Designing a nanobody against RsfS

The target is the ribosomal silencing factor RsfS from Candidatus Kinetoplastibacterium.

Target sequence: MCIDKLQQNIIEILEDLKSQDIVILDTKSNTILFDKMIITTSSSNRHGRAIATNLYKTKNKLNKSIKIEGVENGDWIIVDLEDIVVHIMQKDYRDLYDLESLWNK

Starting nanobody, numbered sequentially along the chain: QVQLVESGGGLVQAGGSLRLSCAASGIDISTYSMAWYRQDPGKQRALVARITEDGGIKYDDSVKGRFTISRDNAKNTVHLQMNSLKPEDTAVYYCNALRIREALAYWGQGTQVTVSS

This is the structural model for those sequences.
């Protein structure tokens, strides 16, 4: 599956689940070995876990190995789809780490 | 247990210099993006400088040309050389270690920098 199609599938899931403020960043570098990062805001840890669960359930459709971090707490969840890494963050966590600024030139 | 310990803060007159150090234990910083943040009373912590695993560096605009971040992976330390200090640089400074792919973040307890006029 090409990265653009993977991205499109991920975005559709995020939109269907009503996540907020979806941002897509081109993150490929010598030390960051994924091509894209998708950042979105969850309204609660329960909402963030629901998003992560739905991404995981589609792993066969996406034809990707999926690793999930942070699901127990739920405030900042990472769904690692190899070429694309999805960050599902509550607002205060998203503001604190400001991951977007790492690529905002 | 992972621990980040800041040192080198203190009181200095405007125009002076300080060198902050961050000693890490329990992790190998060579695989972490390392940063210095500052915190003003009543505000969220804000990025001052970041140095990535491969040596990429980013500074907040207010400190460019005055501050220099560096890392010594062999000694497991990160430094912030702070030159031409201004009263506006007064804050608590925190060391941060970040592994983006794992949402793994560690923080030090902070060191006070006070710049008098």
């Amino acid at each position: 599956m090409c990265i653009d199609k993977l991205q499109q599938n991920i975005i559709e899931i995020l939109e269907d689940l009503k996540s907020q403020d979806i941002v897509i960043l081109d993150t490929k570098s010598n030390t960051i070995l994924f091509d894209k990062m998708i950042i979105t805001t969850s309204s609660s840890n329960r909402h963030g876990r629901a998003i992560a669960t739905n991404l995981y359930k589609t792993k066969n459709k996406l034809n990707k190995s999926i690793k999930i971090e942070g699901v127990e707490n739920g405030d900042w969840i990472i769904v690692d789809l190899e070429d694309i890494v999805v960050h599902i963050m509550q607002k205060d966590y998203r503001d604190l780490y400001d991951l977007e600024s790492l690529w905002n030139k | 247990q992972v621990q980040l310990v800041e040192s080198g803060g203190g009181l200095v007159q405007a125009g002076g210099s300080l060198r902050l150090s961050c000693a890490a234990s329990g992790i190998d910083i060579s695989t972490y993006s390392m940063a210095w943040y500052r915190q003003d009373p009543g505000k969220q912590r804000a990025l001052v400088a970041r140095i990535t695993e491969d040596g990429g560096i980013k500074y907040d605009d207010s400190v460019k040309g005055r501050f220099t971040i560096s890392r010594d992976n062999a000694k497991n330390t990160v430094h912030l050389q702070m030159n031409s200090l201004k009263p506006e640089d007064t804050a608590v400074y925190y060391c941060n270690a970040l592994r983006i792919r794992e949402a793994l973040a560690y923080w030090g307890q902070g060191t006070q920098v006070t710049v008098s006029s």

All structures and outcomes here are computed predictions, and none has been checked by experiment.

Does R50Q+I100L strengthen the nanobody's binding? Its R50, in CDR2, and I100, in CDR3, both rest against target L102. No, predicted binding gets weaker, and the starting design remains the baseline. The variant has no reliable pose, so it is unclear whether the shorter, uncharged glutamine or the differently branched leucine is responsible.

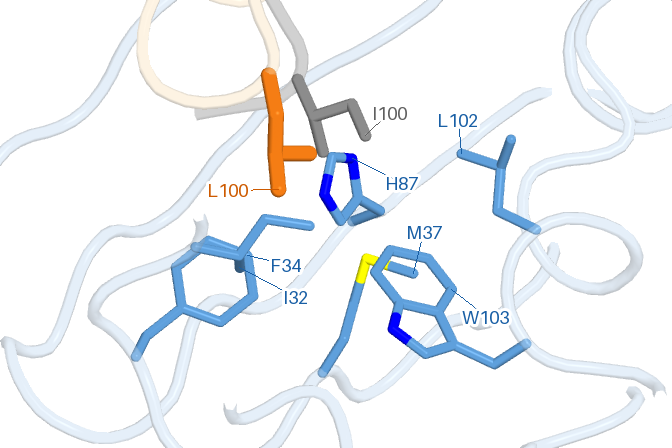
I100L laid onto the earlier pose near target L102 and W103, with the old side chain gray, the new one orange and target residues blue. Here and below, any dashes link polar atoms that lie close in one sampled model; a bond that most other predictions lack is treated as absent in the text.

Should D54T+K58Y+R101L be avoided? In CDR2, D54 touches target T31 and K58 hydrogen-bonds to the backbone of target N104. In CDR3, R101 lies against target F34 and D80, forms a salt bridge with D80 and hydrogen-bonds to the E82 backbone. No, the combination boosts predicted binding and becomes the baseline. T54 has no lasting contact, Y58 leans on target K105, and L101 meets target F34 and V85. That greasy patch may suit leucine well enough to repay the lost salt bridge, though the mutations share the credit.

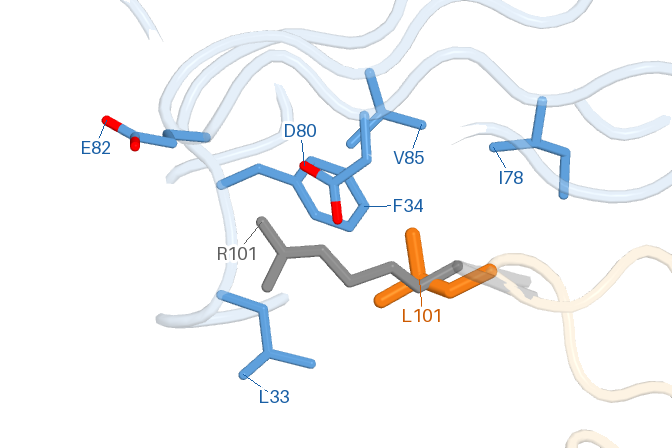
R101L beside target F34, D80, E82 and V85.

With R50K+E102D+A105R, does the binder become less sticky? R50 hydrogen-bonds to the backbone of target Y97 and touches target L102. In CDR3, E102 grazes target E69 and I78, and A105 sits against target Y97. Yes, it is predicted to be far less sticky. No clear pose emerges, but a long, charged arginine could crowd the spot where alanine fits.

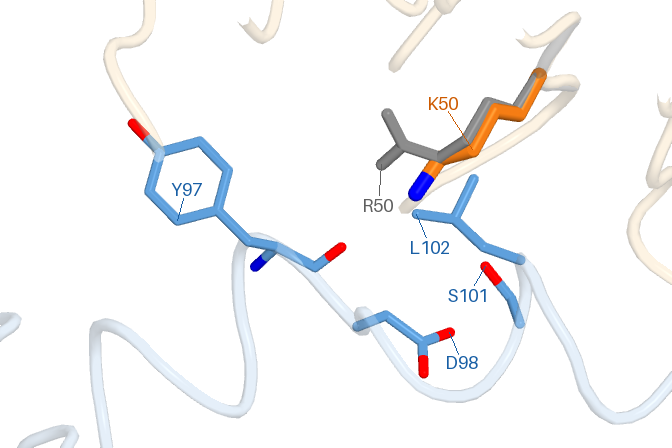
R50K laid onto the earlier pose beside target Y97, D98, S101 and L102.

Does Y58L+L101M strengthen binding? The binder's Y58 rests on target K105, and its L101 on target F34 and V85. No, predicted binding gets much weaker, and the model cannot place the binder with confidence. Both replacements are hydrophobic, so shape may matter as much as greasiness at one or both sites.

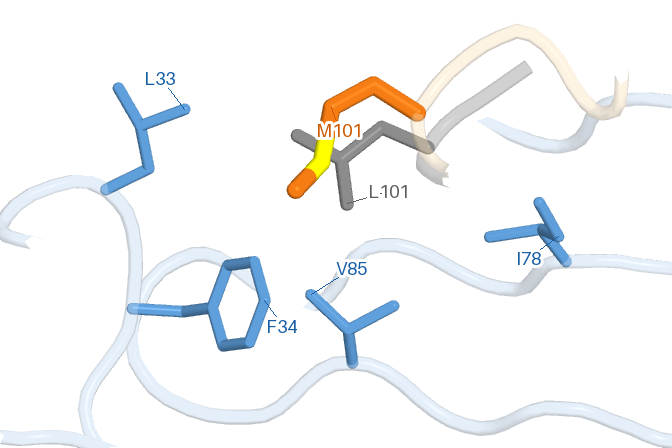
L101M laid onto the earlier pose near target F34, I78 and V85.

Should G56L be avoided? This CDR2 glycine has no consistent contact with the target. Yes, predicted binding drops sharply, leaving no dependable pose. Contacts don't explain the loss, though the loop may need a backbone bend that glycine makes easily.

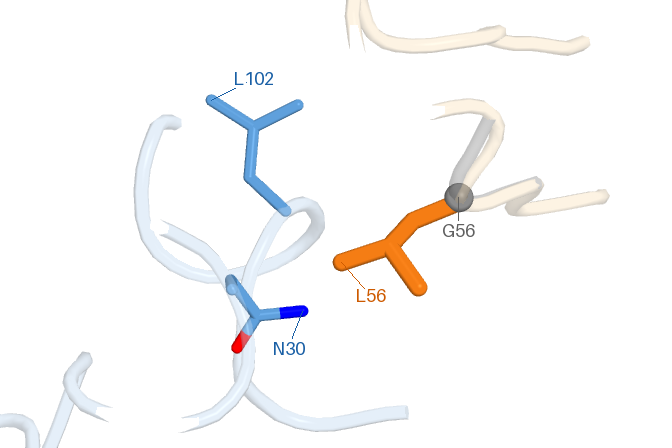
G56L laid onto the earlier pose near target N30 and L102.

Does I100F make the binder less sticky? In the baseline, its I100 nestles against target L99 and W103. Yes, far less sticky in the prediction, with the pose now uncertain. A rigid ring is probably too bulky for the space isoleucine fills.

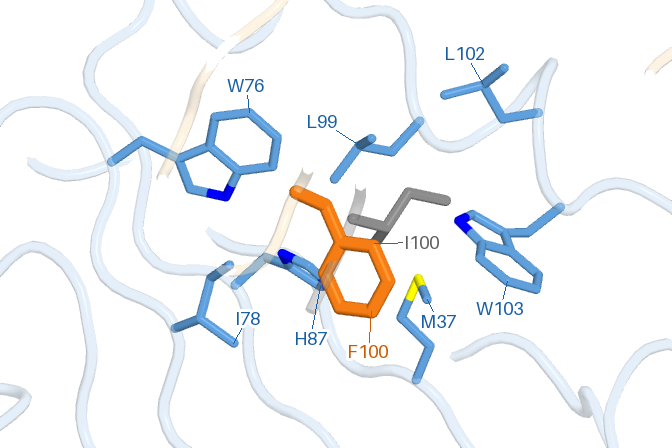
I100F among target M37, H87, L99, L102 and W103.

Does Y58M+A103V improve binding? Y58 touches target K105, while A103, in CDR3, sits against target W76 and I78. No, computed binding is much weaker, and the binder finds no convincing placement. Valine may be too wide for that spot, or the loss of the tyrosine ring may be costly.

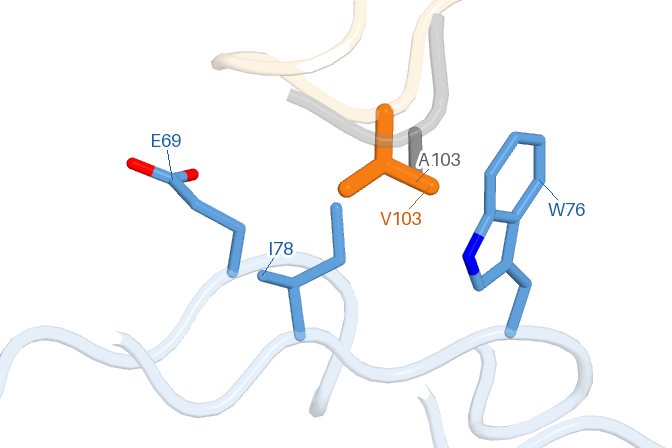
A103V laid onto the earlier pose beside target E69, W76 and I78.

Is E102R a mutation to avoid? The binder's E102 only brushes target E69 and I78. Not necessarily; it is predicted to be about neutral, and the baseline stays. Arginine replaces a like-charge pairing with a salt bridge to target E69, but the binder's I100 loses contact with target W103. The gain and loss may cancel.

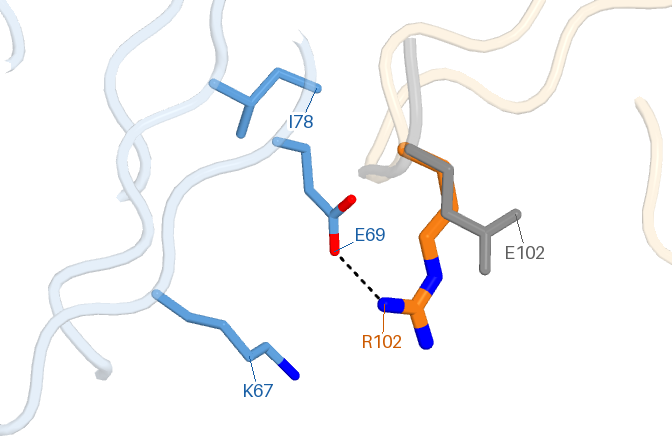
E102R near target K67, E69 and I78.

Does the binder lose stickiness with A103S, which replaces the alanine lying against target W76 and I78? Yes, the model predicts a large loss and gives no trustworthy pose. Serine adds only a hydroxyl, which suggests this hydrophobic spot has little tolerance for extra size or polarity.

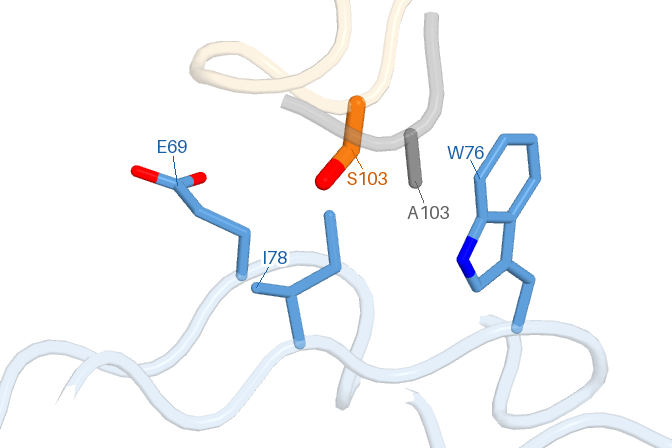
A103S laid onto the earlier pose next to target W76 and I78.

Does R50Y+L101W strengthen binding? R50 reaches the target's Y97 backbone and L102, and L101 covers target F34 and V85. No, predicted binding falls steeply, with no settled pose. Either large ring could crowd its site, and tyrosine also gives up arginine's charged, hydrogen-bonding tip.

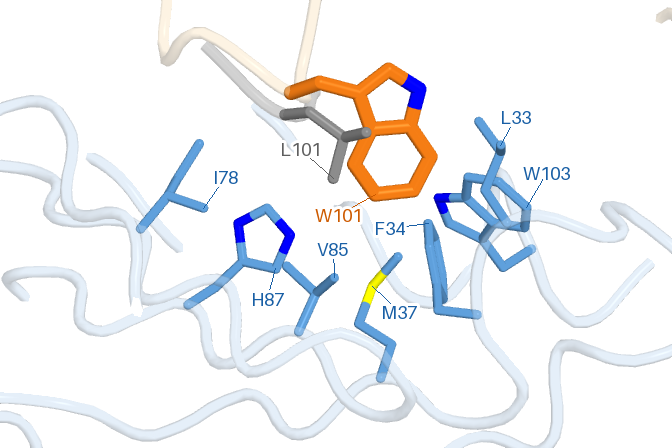
L101W among target F34, M37, I78 and V85.

Should N96R+L101V+E102L be avoided? All are in CDR3, where N96 skims target Y97, L101 contacts target F34 and V85, and E102 lightly touches target E69 and I78. Yes, predicted binding drops heavily, and the pose becomes unreliable. Valine may fall short of the patch leucine reaches, or arginine may crowd target Y97, but the causes can't be separated.

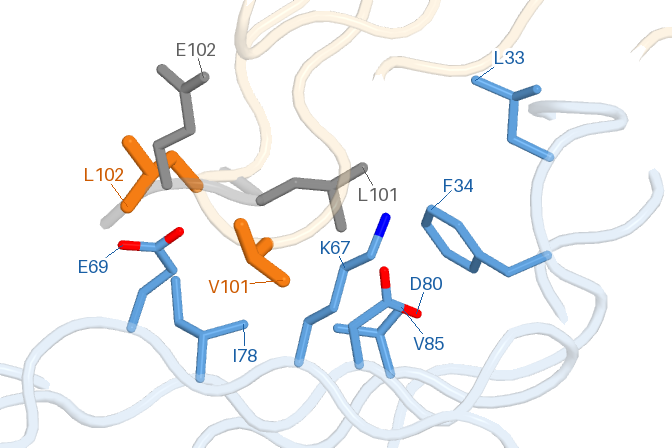
L101V and E102L near target F34, E69, I78 and V85.

With S33I, does the binder become less sticky? S33, in CDR1, makes only glancing contact with target L102. No, it is predicted to become stickier, and this is the new baseline. I33 sits firmly against that leucine, and the binder's R50 gains hydrogen bonds to target S101 and the D98 backbone. Covering an exposed hydrophobic side chain probably helps directly and may also steady the nearby arginine.

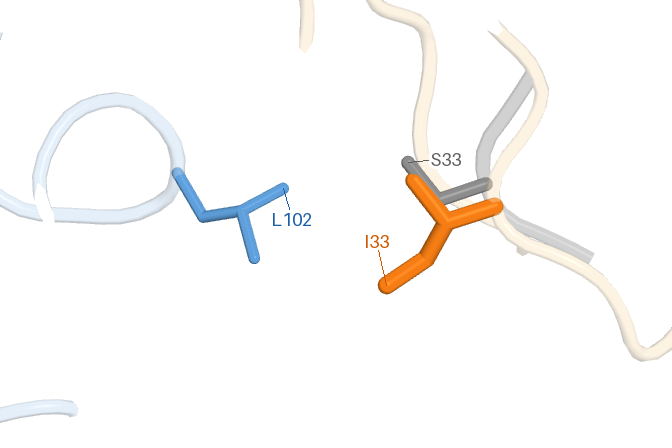
S33I beside target L102.

Does R50K+Y58F+L98Y tighten binding? R50 now hydrogen-bonds to target S101 and the Y97 and D98 backbones while touching L102. Y58 rests on target S101, and L98, in CDR3, on target W76 and Y97. No, predicted binding gets weaker. K50 keeps the other contacts but loses the S101 hydrogen bond, while F58 still touches that serine. Y98 adds target L99, and I100 gains contact with target M37 and H87, including a backbone hydrogen bond to H87. The extra contacts evidently don't compensate, perhaps because lysine cannot reproduce arginine's hydrogen bonding.

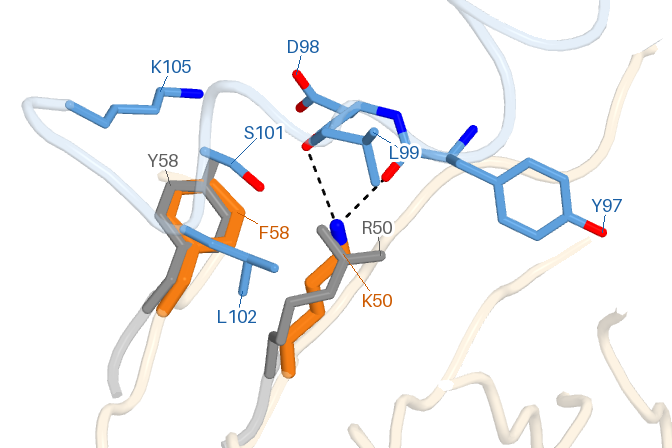
R50K and Y58F near target Y97, D98, S101, L102 and K105.

Should L98P be avoided? The binder's L98 lies against the rings of target W76 and Y97. Yes, computed binding plunges, and no credible pose remains. Proline likely gives up that hydrophobic contact and constrains the CDR3 backbone as well.

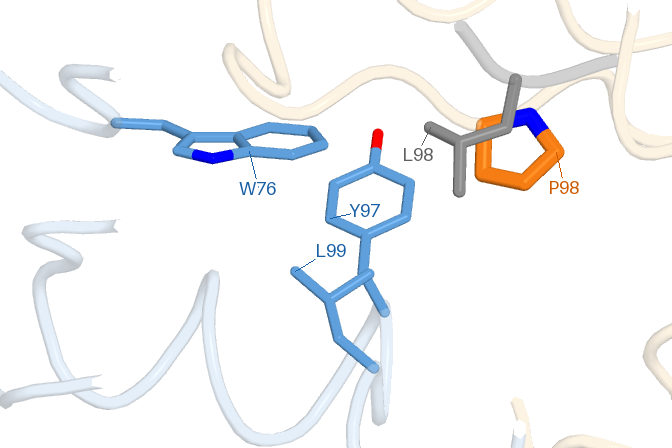
L98P laid onto the earlier pose beside target W76, Y97 and L99.

Is the binder less sticky with T54D+A103G? T54 has no stable partner on the target, and A103 sits against target W76 and I78. No, it is stickier in the prediction, and both mutations join the baseline. The restored D54 just reaches target N30, and G103 only grazes W76 and I78. These light contacts don't explain the gain. Glycine may let CDR3 settle more comfortably, but the aspartate could also be responsible.

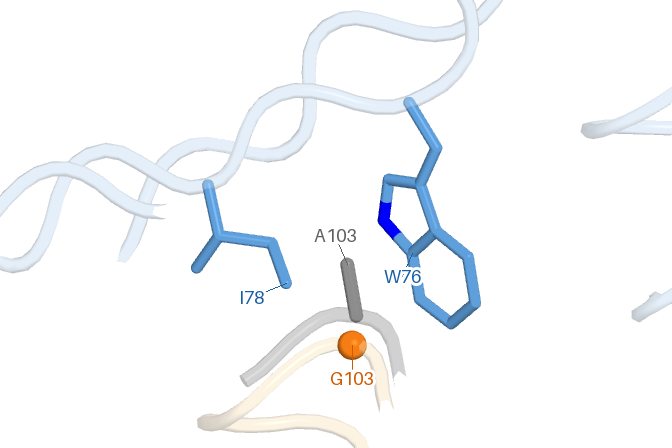
A103G next to target W76 and I78.

Does R50N+E102R+G103A strengthen binding? R50 holds target Y97, D98, S101 and L102, while E102 brushes target E69 and I78, and G103 brushes target W76 and I78. No, predicted binding gets much weaker. R102 contacts target E69 and forms a salt bridge with it, A103 sits against W76 and I78 again, and I100 regains target W103. But N50 loses arginine's hydrogen bonds and hardly reaches target L102. That is the likeliest cause, since the other two residues were tolerated earlier.

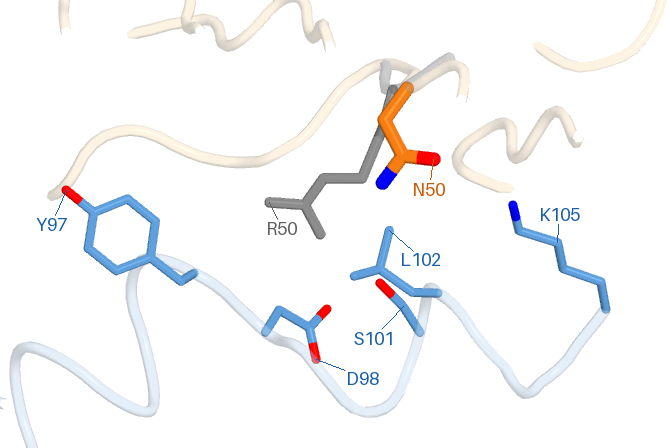
R50N near target Y97, D98, S101 and L102.

Should T52S+D54T+E102R be avoided? In CDR2, T52 lightly touches target L102 and D54 target N30, while E102 skims target E69 and I78. Yes, predicted binding drops. S52 loses steady contact, T54 still grazes N30, and R102 again forms its salt bridge with E69. Since E102R alone was neutral, the CDR2 mutations are the more likely cause, though neither is isolated.

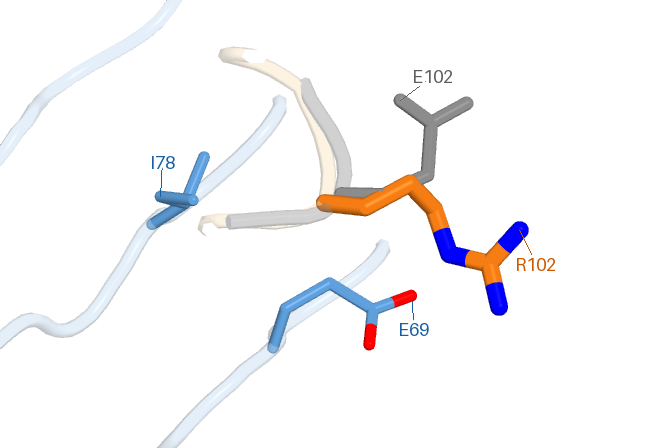
E102R beside target E69 and I78.

The best design overall carries S33I+K58Y+R101L+A103G, with position 54 back at its original aspartate. Its predicted binding is far better than the starting nanobody's, and its modelled interface is moderately confident.

Final sequence: QVQLVESGGGLVQAGGSLRLSCAASGIDISTYIMAWYRQDPGKQRALVARITEDGGIYYDDSVKGRFTISRDNAKNTVHLQMNSLKPEDTAVYYCNALRILEGLAYWGQGTQVTVSS

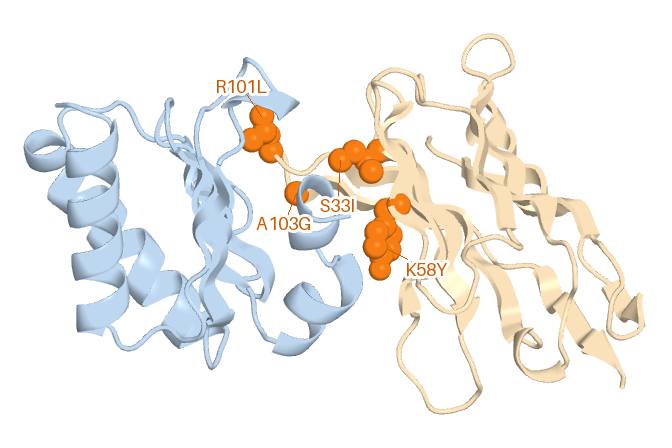
The final complex, with the target pale blue, the binder pale orange and side chains that differ from the start as orange spheres.

The predictions favor a binder that covers the target's helical residues L96, Y97 and L102 and reaches the hydrophobic surface at F34, W76 and V85. Around target L102, they favor isoleucine at binder positions 33 and 100, plus arginine at 50 to hydrogen-bond with target S101 and the nearby backbone. Every design that replaces R50 fares worse, though always alongside other mutations. The binder's framework residues Y37, Q44 and W107, never mutated, gather around target L96 and add hydrogen bonds, while A105 rests on target Y97.

Elsewhere on the binder, the predictions favor leucine at 98 against target W76 and Y97, leucine at 101 against target F34 and V85, tyrosine at 58, and glycine or alanine at 103. They argue against a ring at 100, proline at 98, serine at 103 and leucine in place of G56. A salt bridge to target E69 brings no clear predicted gain, so hydrophobic side chains of the right size look like the better investment.